The site examined here, on a bacterial carrier domain-containing protein, poses a problem of mixed chemistry. The acidic side chains of E45, D48 and D51 lie among the nonpolar I47, F49, L50 and F54, so a binder must cover a greasy, largely helical surface without stripping the nearby charges of water and leaving them unpaired. All structures and binding outcomes below were predicted by computer, and none was measured.

The target sequence was: MSADPTLVAGGNLGEVVRQIVADVLMVPVARVQPTTELVMELGAESIDFLDVVFRLEQALGKKIPLSRWGDFVKERLAGQDLASGITTDIVREFAEHEAAVP

The starting antibody Fv was: VH: QVQLQESGPGLVKPSQTLSLTCTVSGYSITSGKGWNWIRQHPGKGLEWIGYILSSGLTVYNPSLKSRVTISRDTSKNQFSLKLSSVTAADTAVYYCARLRGEYSYWGQGTLVTVSS VL: DVVMTQSPLSLPVTLGQPASISCRSSQSLVDILGVNKLEWFQQRPGQSPRLLIYGVTNRASGVPDRFSGSGSGTDFTLKISRVEAEDVGVYYCYQFLMLQATFGQGTKLEIK

Here is the predicted structure of the unmutated complex.
């Protein structure tokens, strides 16, 4: 069993998320800040979030049904423009939610 | 300049595995958003087979999923198609392609004939 | 599964006249971000397909301005304002919304 201490702490999961997003979008990690708008500022498309979820599965060591990202975002940002509302923090919140699920 | 080139046997016997490789130059396959295989039966339209994302995630056409494997070799900047248990119905021109907005590029295509 | 239906499948056109090709999907192609995931490809005789239109309306590099795309949701149209001899070929709409991608059946454009 492989244990990564950075995956156990919520703050460390935030840093894992920043690195995953930077890698998927091919930008320096410095451009991926908590409030950075991933679609509007970094040009993320729906397929990029598929890549993000897949990398989160690998980082968390568990399966994440792809529909759960869509459902999470719609609920979390209900009534808001999703393209402008999806920030790095939204991805981190999703990752923490998935990490807490047994 | 981004270039994609298909390679592999042009003739495959029934029940064998069709195996093709796409060599990509001018762009890293770990940087693209999706690397596709598409085929076109003689005189027919285009049929999407599947893709592999830069992360390694694969997605396949449901009608072919049980027989298809798409993989990559990042050290050679190549991605590959394996289609198992072929029949004459798998005779087609096979294309590799990157299909993502203004960055879409296609290989020249390679005819694979399935015949005894 | 998303089904893409093109109309007409065969389109004979007189040189210099307009042409219109319809593409209808079995479900909306608008993704969670509000983007229509629809493109158009052209395949000239004996050649590989090439991108004509991405994002429903944007012409790819090198595509003449006589080509235009429109539509949203489930109904999309490719128009050629004045058909030229070089436009002979098969035109495909292409969706990539639901993880899986699908081509329409193709519309064969011929000069009559």
């Amino acid at each position: 069993m492989s244990a990564d201490p950075t995956l156990v702490a919520g703050g460390n999961l935030g840093e894992v998320v920043r690195q995953i997003v930077a890698d998927v979008l091919m930008v320096p990690v410095a451009r991926v800040q908590p409030t950075t708008e991933l679609v509007m500022e970094l040009g993320a498309e729906s397929i990029d979030f598929l890549d993000v979820v897949f990398r989160l599965e690998q980082a968390l060591g568990k399966k994440i049904p792809l529909s759960r990202w869509g459902d999470f975002v719609k609920e979390r940002l209900a009534g808001q423009d999703l393209a402008s509302g999806i920030t790095t923090d939204i991805v981190r919140e999703f990752a923490e939610h998935e990490a807490a699920v047994p | 300049q981004v270039q994609l080139q298909e390679s592999g046997p042009g003739l495959v016997k029934p029940s064998q595995t069709l195996s093709l490789t796409c060599t990509v130059s001018g762009y890293s396959i770990t940087s693209g958003k999706g690397w596709n295989w598409i085929r076109q039966h003689p005189g027919k339209g285009l049929e999407w087979i599947g893709y592999i994302l830069s992360s390694g995630l694969t997605v396949y056409n449901p009608s072919l999923k049980s027989r298809v494997t798409i993989s990559r070799d990042t050290s050679k900047n190549q991605f590959s198609l394996k289609l198992s248990s072929v029949t004459a119905a798998d005779t087609a021109v096979y294309y590799c392609a990157r299909l993502r907005g203004e960055y879409s590029y296609w290989g020249q295509g390679t005819l694979v004939t399935v015949s005894s | 599964d998303v089904v893409m239906t093109q109309s007409p499948l065969s389109l004979p056109v007189t040189l210099g006249q307009p042409a219109s090709i319809s593409c209808r999907s079995s479900q909306s192609l608008v993704d969670i971000l509000g983007v229509n995931k629809l493109e158009w490809f052209q395949q000239r005789p004996g050649q590989s397909p090439r991108l004509l239109i991405y994002g429903v309306t944007n012409r790819a590099s090198g595509v003449p301005d006589r080509f235009s795309g429109s539509g949203s949701g489930t109904d999309f149209t490719l128009k050629i304002s004045r058909v030229e001899a070089e436009d002979v070929g098969v035109y495909y709409c292409y969706q990539f919304l639901m993880l899986q991608a699908t081509f329409g059946q193709g519309t064969k454009l011929e000069i009559k």

Numbering runs sequentially along each chain. HC and LC mark the antibody's heavy and light chains, and unmarked residues belong to the target. Each mutant was built on and compared with the reference, the best design up to that point.

The first mutant was HC S54N + LC M98D. HC S54, in CDR-H2, had hydrogen-bonded to D51, while LC M98 had no steady target contact. The pair was computed to be favorable and became the reference. HC N54 bonded to R55 instead, perhaps through the longer reach of its amide. LC D98 made no steady contact and LC I32 lost some packing, so the contacts only partly explained the gain.

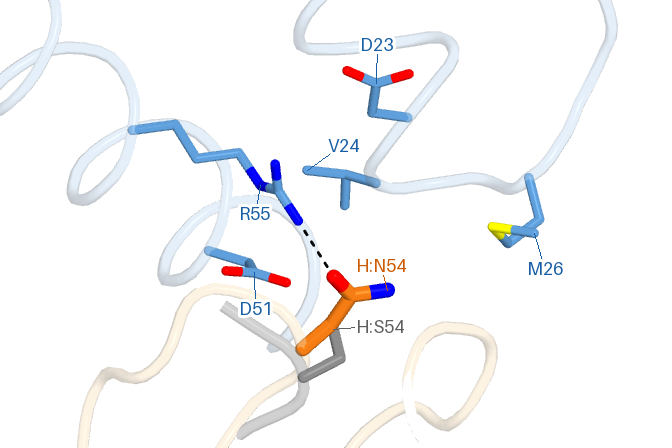
HC S54N near D51 and R55, with the old side chain in gray, the new one in orange and target residues in blue. Each close-up shows one of several predicted models, with close polar atoms joined by dashes; the description keeps to bonds found in a majority of the models.

HC N54S + LC L99G changed the asparagine bonded to R55 and a CDR-L3 leucine resting on L50 and L66. Predicted affinity decreased sharply. HC S54 returned to D51, HC S55 lost its backbone bond to that residue, and LC G99 only grazed L50. Losing the leucine's nonpolar cover probably added to the cost of the reversion.

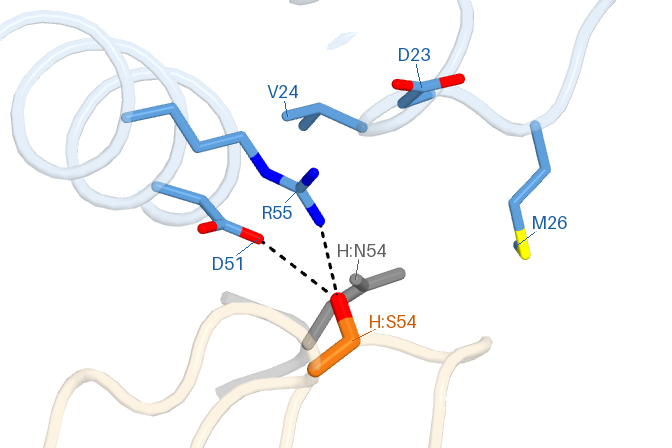
HC N54S beside D51 and R55.

In HC Y51K + HC L53K + LC L33Q, HC Y51 had touched I47, HC L53 had covered I47, L50 and D51, and LC L33 had met V39, E45 and L82. The mutant was far less likely to bind, by the model, and had no reliable pose. Charged and polar groups presumably made poor partners for those nonpolar surfaces.

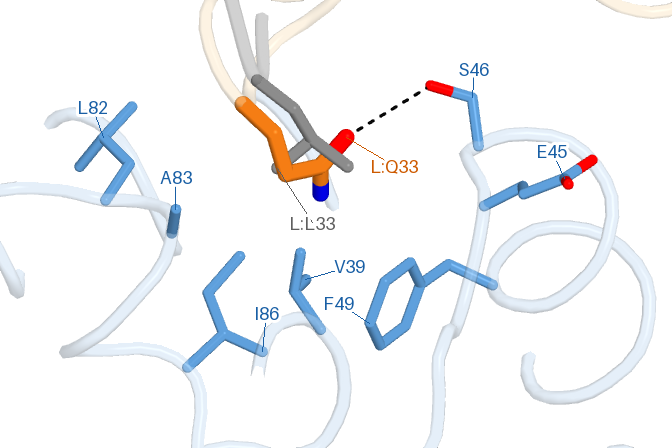
LC L33Q among V39, E45, F49 and L82.

HC N54A + HC S55A + HC G56R rewrote the CDR-H2 tip. HC N54 had bonded to R55, HC S55 had bonded to D51 while lying against F54 and R55, and HC G56 had brushed F54. The swaps were predicted to be severely damaging. The antibody could not be placed with confidence, plausibly because alanine side chains cannot form hydrogen bonds.

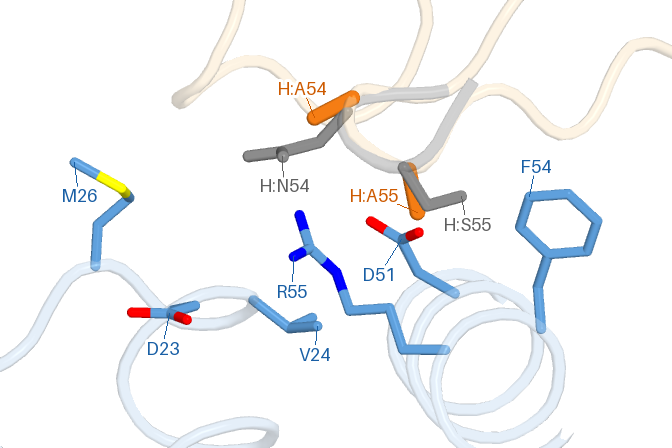
HC S55A and HC N54A near D51, F54 and R55, overlaid on the reference pose.

Next came HC G32N + LC I32Y + LC V56N. Of the old residues, only LC I32 in CDR-L1 had a steady contact, with K74. The combination was predicted to stabilize the complex and was carried forward. HC N32 hydrogen-bonded to D48 and the V24 backbone, while LC Y32 packed against S46 and L82 and bonded to W69. LC N56 had no lasting contact. Tyrosine's ring and hydroxyl seemed suited to this partly polar patch, though the credit could not be separated from the other swaps.

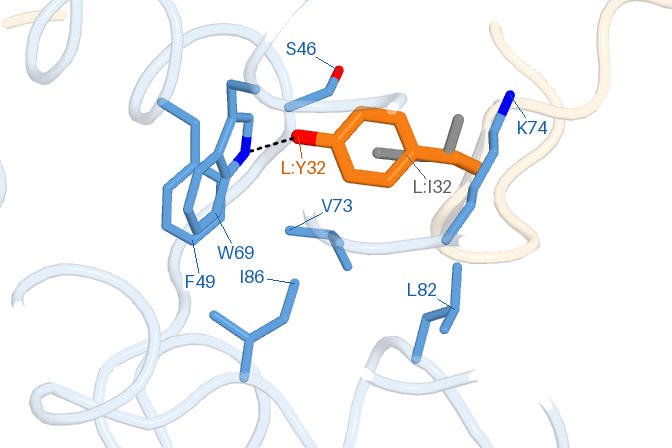
LC I32Y beside S46, W69, K74 and L82.

In HC G34A + HC G56R + HC R100K, HC G34 had made no steady contact, HC G56 had skimmed F54, and HC R100 in CDR-H3 had formed a salt bridge with E45 and touched I47. Predicted affinity increased, making this the new reference. HC A34 just reached I47, but neither HC R56 nor HC K100 held a contact, and LC K37 also lost its bridge to E45. HC K33 gained packing on M26 and D48, and HC L53 on L50, suggesting that a better overall fit outweighed the lost ion pairs. Arginine at HC 56 was thus not damaging in every setting.

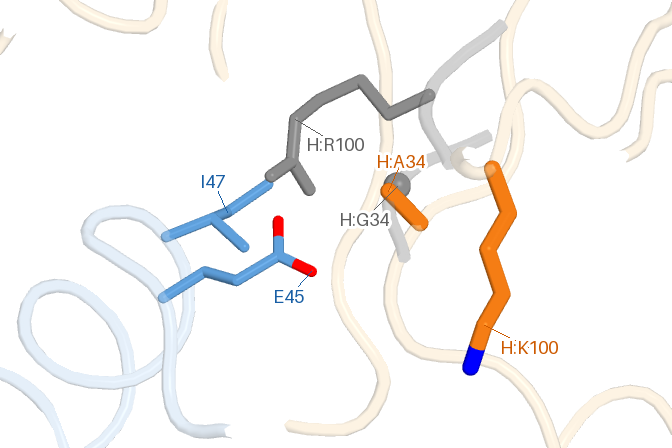
HC R100K and HC G34A near E45 and I47.

HC N32G + LC Y32I + LC L99R followed. In this reference HC N32 only brushed M26, LC Y32 bonded to W69 and touched L82, and LC L99 lay across S46, I47 and L50. The mutant was computed to be strongly unfavorable. HC G32 had no steady contact, LC I32 met W69 without a hydrogen bond, and LC R99 kept only L50. A new bridge from HC K100 to E45 apparently could not offset the lost bond and nonpolar cover.

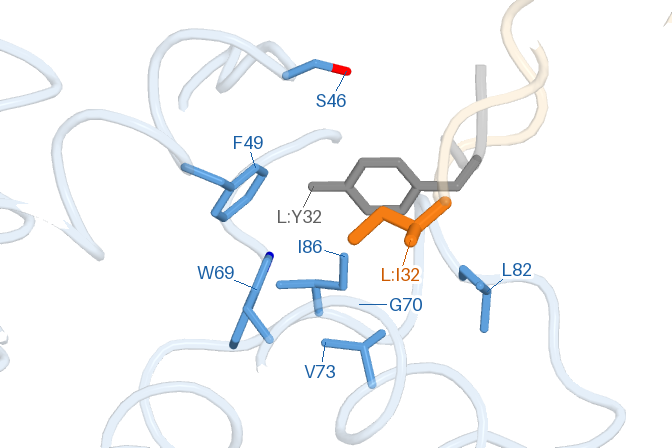
LC Y32I near F49, W69 and L82.

HC L53K + LC Y32M + LC K37V replaced the leucine over I47, L50 and D51, the tyrosine bonded to W69, and a lysine bonded to S46. It was predicted to destabilize the complex greatly. HC K53 bridged to D48 and D51 but left L50, LC M32 packed on F49 and W69, and LC V37 had no stable contact. HC S55 also came away from F54 and R55. Salt bridges, which must repay the cost of shedding water, were probably a poor trade for the lost packing and hydrogen bonds.

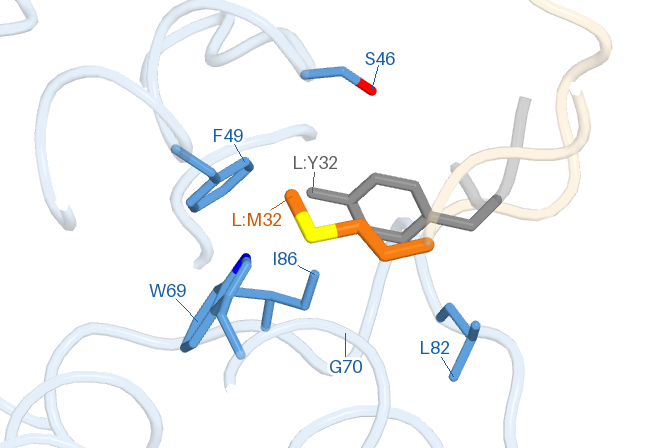
LC Y32M beside F49, W69 and L82.

HC S55V + LC D31L + LC Y32W altered residues that had hydrogen-bonded to D51, S46 and W69, respectively. The model made binding much less likely and gave no trustworthy pose. Valine and leucine side chains cannot supply such bonds, and tryptophan may have been too bulky.

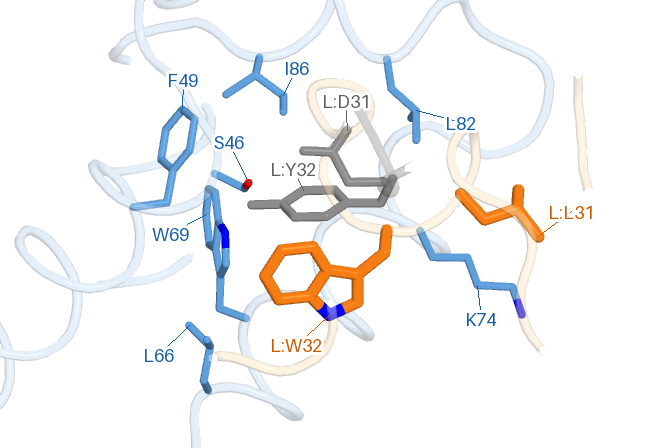
LC Y32W and LC D31L near S46, W69 and L82.

In HC L57D + HC V59P + LC L99G, all the old residues had touched L50, HC V59 only lightly. HC L57 had also met F54, and LC L99 had met S46 and I47. Predicted affinity fell steeply, with no dependable pose. Aspartate and glycine likely left the nonpolar patch uncovered, and proline may have distorted the backbone.

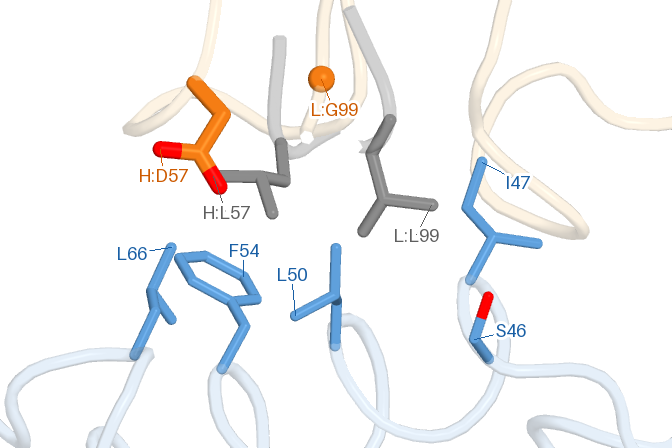
LC L99G and HC L57D around I47, L50 and F54.

HC T30F + HC S55K + LC L33Y enlarged a threonine grazing M26, the serine bonded to D51, and a leucine set against V39, E45, S46 and F49. The set was predicted to be highly damaging, and its placement was uncertain. Crowding was a plausible cause, even though lysine could in principle pair with D51.

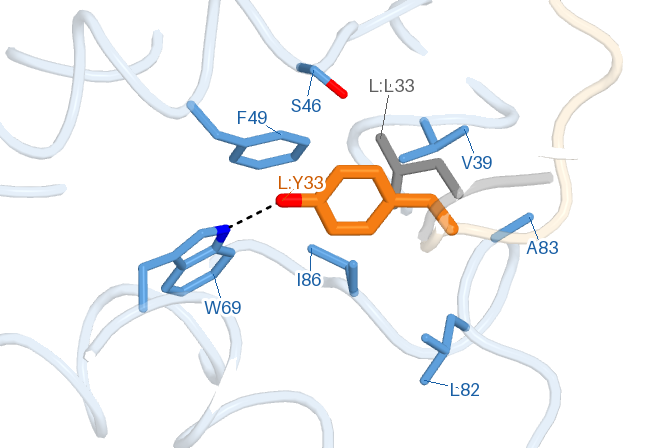
LC L33Y among V39, S46 and F49.

HC Y51K + HC S55P + LC D31T changed the ring touching I47 and the residues bonded to D51 and S46. It was computed to be very unfavorable and yielded no convincing pose. Proline has neither a hydroxyl nor a backbone NH to offer D51, which may have compounded the loss of the ring and the carboxylate.

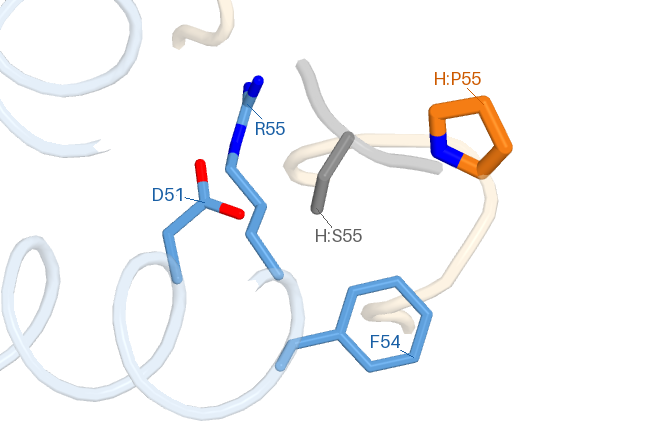
HC S55P beside D51, F54 and R55, overlaid on the reference pose.

HC Y51F + HC L57F + LC D31F put phenylalanine where the old residues had met I47, L50 and F54, and S46, respectively. Binding became far less likely in the model, which found no secure pose. Although the heavy-chain swaps kept nonpolar character, a ring at LC 31 could not reproduce the bond to S46, a possible reason for the decline.

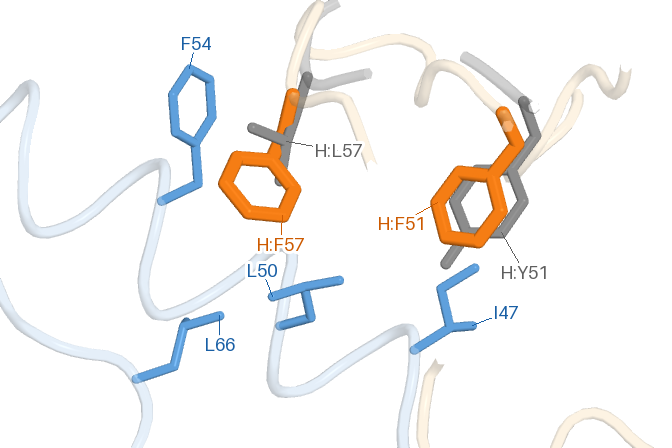
HC L57F and HC Y51F near I47, L50 and F54.

In HC A34V + HC L57R + LC Y32F, the alanine had grazed I47, the leucine had covered L50 and F54, and the tyrosine had bonded to W69 and touched L82. Predicted affinity decreased markedly. HC V34 packed on I47 while HC Y51 lost that contact, and HC R57 retained only F54. LC F32 spread over S46, F49, W69, G70 and I86, and HC K100 bridged to D48. These gains seemingly did not replace the tyrosine's hydrogen bond and the cover on L50.

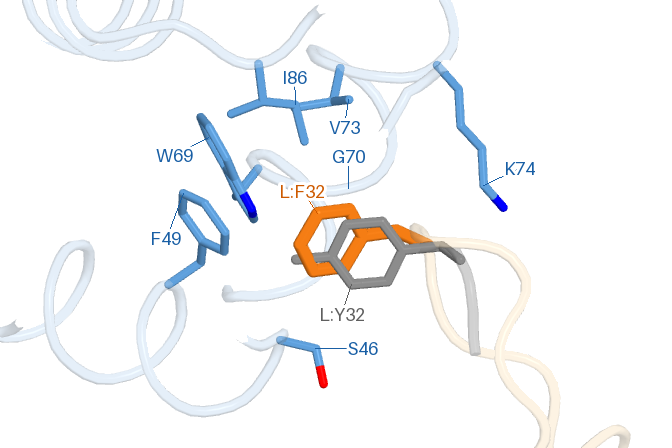
LC Y32F among S46, F49, W69 and I86.

HC N32G + LC Y32I + LC L99V revisited the residues at M26, at W69 and L82, and across S46, I47 and L50. A large destabilization of the complex was predicted. HC G32 still skimmed M26, LC I32 moved to V39, L82 and A83, and the shorter LC V99 missed I47. LC D31 lost its bond to S46, while bridges to E45 returned. Since both arginine and valine at LC 99 had accompanied a steep decline, the shared reversions may have been partly responsible.

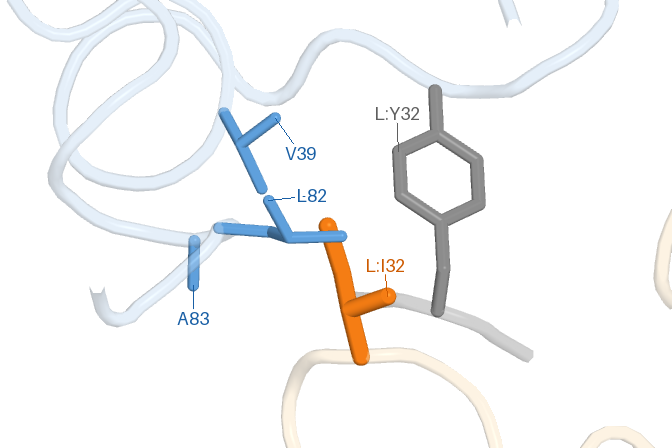
LC Y32I near V39, L82 and A83, with the reference antibody overlaid on the mutant's pose.

HC S55I + LC L33H + LC L99F replaced the serine at D51, the leucine by V39 and F49, and the leucine over I47 and L50. The swaps were predicted to be badly damaging, leaving the pose unresolved. Isoleucine lacked the hydroxyl, and flat rings may have fitted poorly where branched side chains had sat.

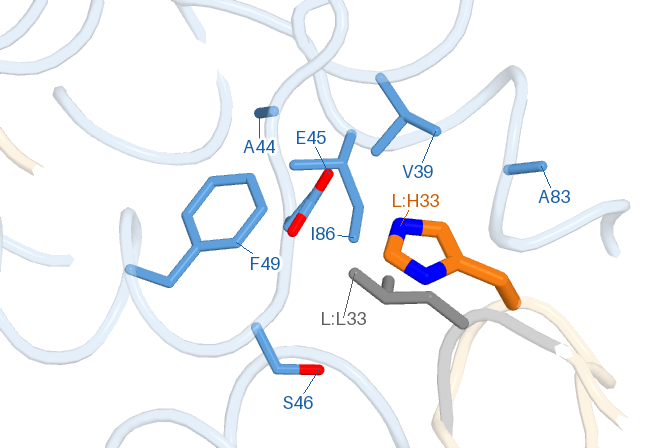
LC L33H among V39, E45, S46 and F49.

HC L53E + HC S55D + HC L57Y changed CDR-H2 residues that together had engaged I47, L50, D51, F54 and R55. The outcome was computed to be deeply unfavorable, without a credible pose. The added carboxylates would be expected to repel D51 and nearby D48.

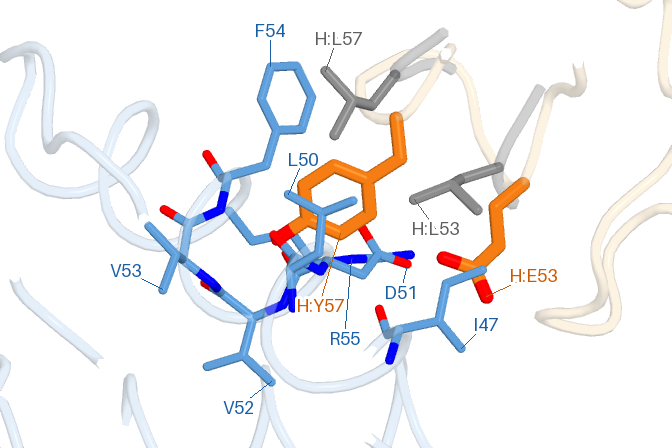
HC L57Y and HC L53E near L50, D51 and F54, overlaid on the reference pose.

The best design was therefore the reference that combined HC G32N + G34A + S54N + G56R + R100K with LC I32Y + V56N + M98D. Its interface was modelled with confidence, and it was predicted to be far more likely to bind than the starting antibody.

Its sequence was: VH: QVQLQESGPGLVKPSQTLSLTCTVSGYSITSNKAWNWIRQHPGKGLEWIGYILNSRLTVYNPSLKSRVTISRDTSKNQFSLKLSSVTAADTAVYYCARLKGEYSYWGQGTLVTVSS VL: DVVMTQSPLSLPVTLGQPASISCRSSQSLVDYLGVNKLEWFQQRPGQSPRLLIYGNTNRASGVPDRFSGSGSGTDFTLKISRVEAEDVGVYYCYQFLDLQATFGQGTKLEIK

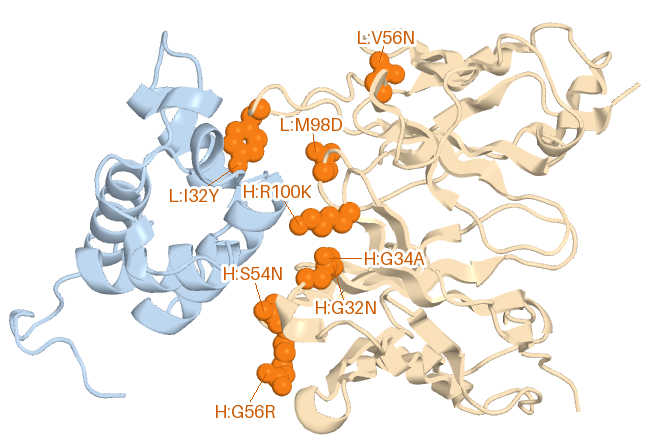
The final complex, with the target in pale blue, the antibody in pale orange and side chains that differ from the start as orange spheres.

Because swaps always came in groups, preferences at single positions remained inferences. The predictions favored nonpolar cover for I47, L50 and F54, supplied by leucines at HC 53, HC 57 and LC 99 with tyrosine at HC 51, and another leucine at LC 33 against V39 and F49. Around these they favored well-placed polar groups: a small hydroxyl at HC 55 for D51, aspartate at LC 31 and lysine at LC 37 for S46, tyrosine at LC 32 for W69, and lysine at HC 33 for D48. They argued against charging, shrinking or enlarging the leucines, replacing HC S55, and putting acids near D51. Salt bridges to E45 appeared dispensable, and added ion pairs never rescued a mutant that had given up nonpolar packing or hydrogen bonds.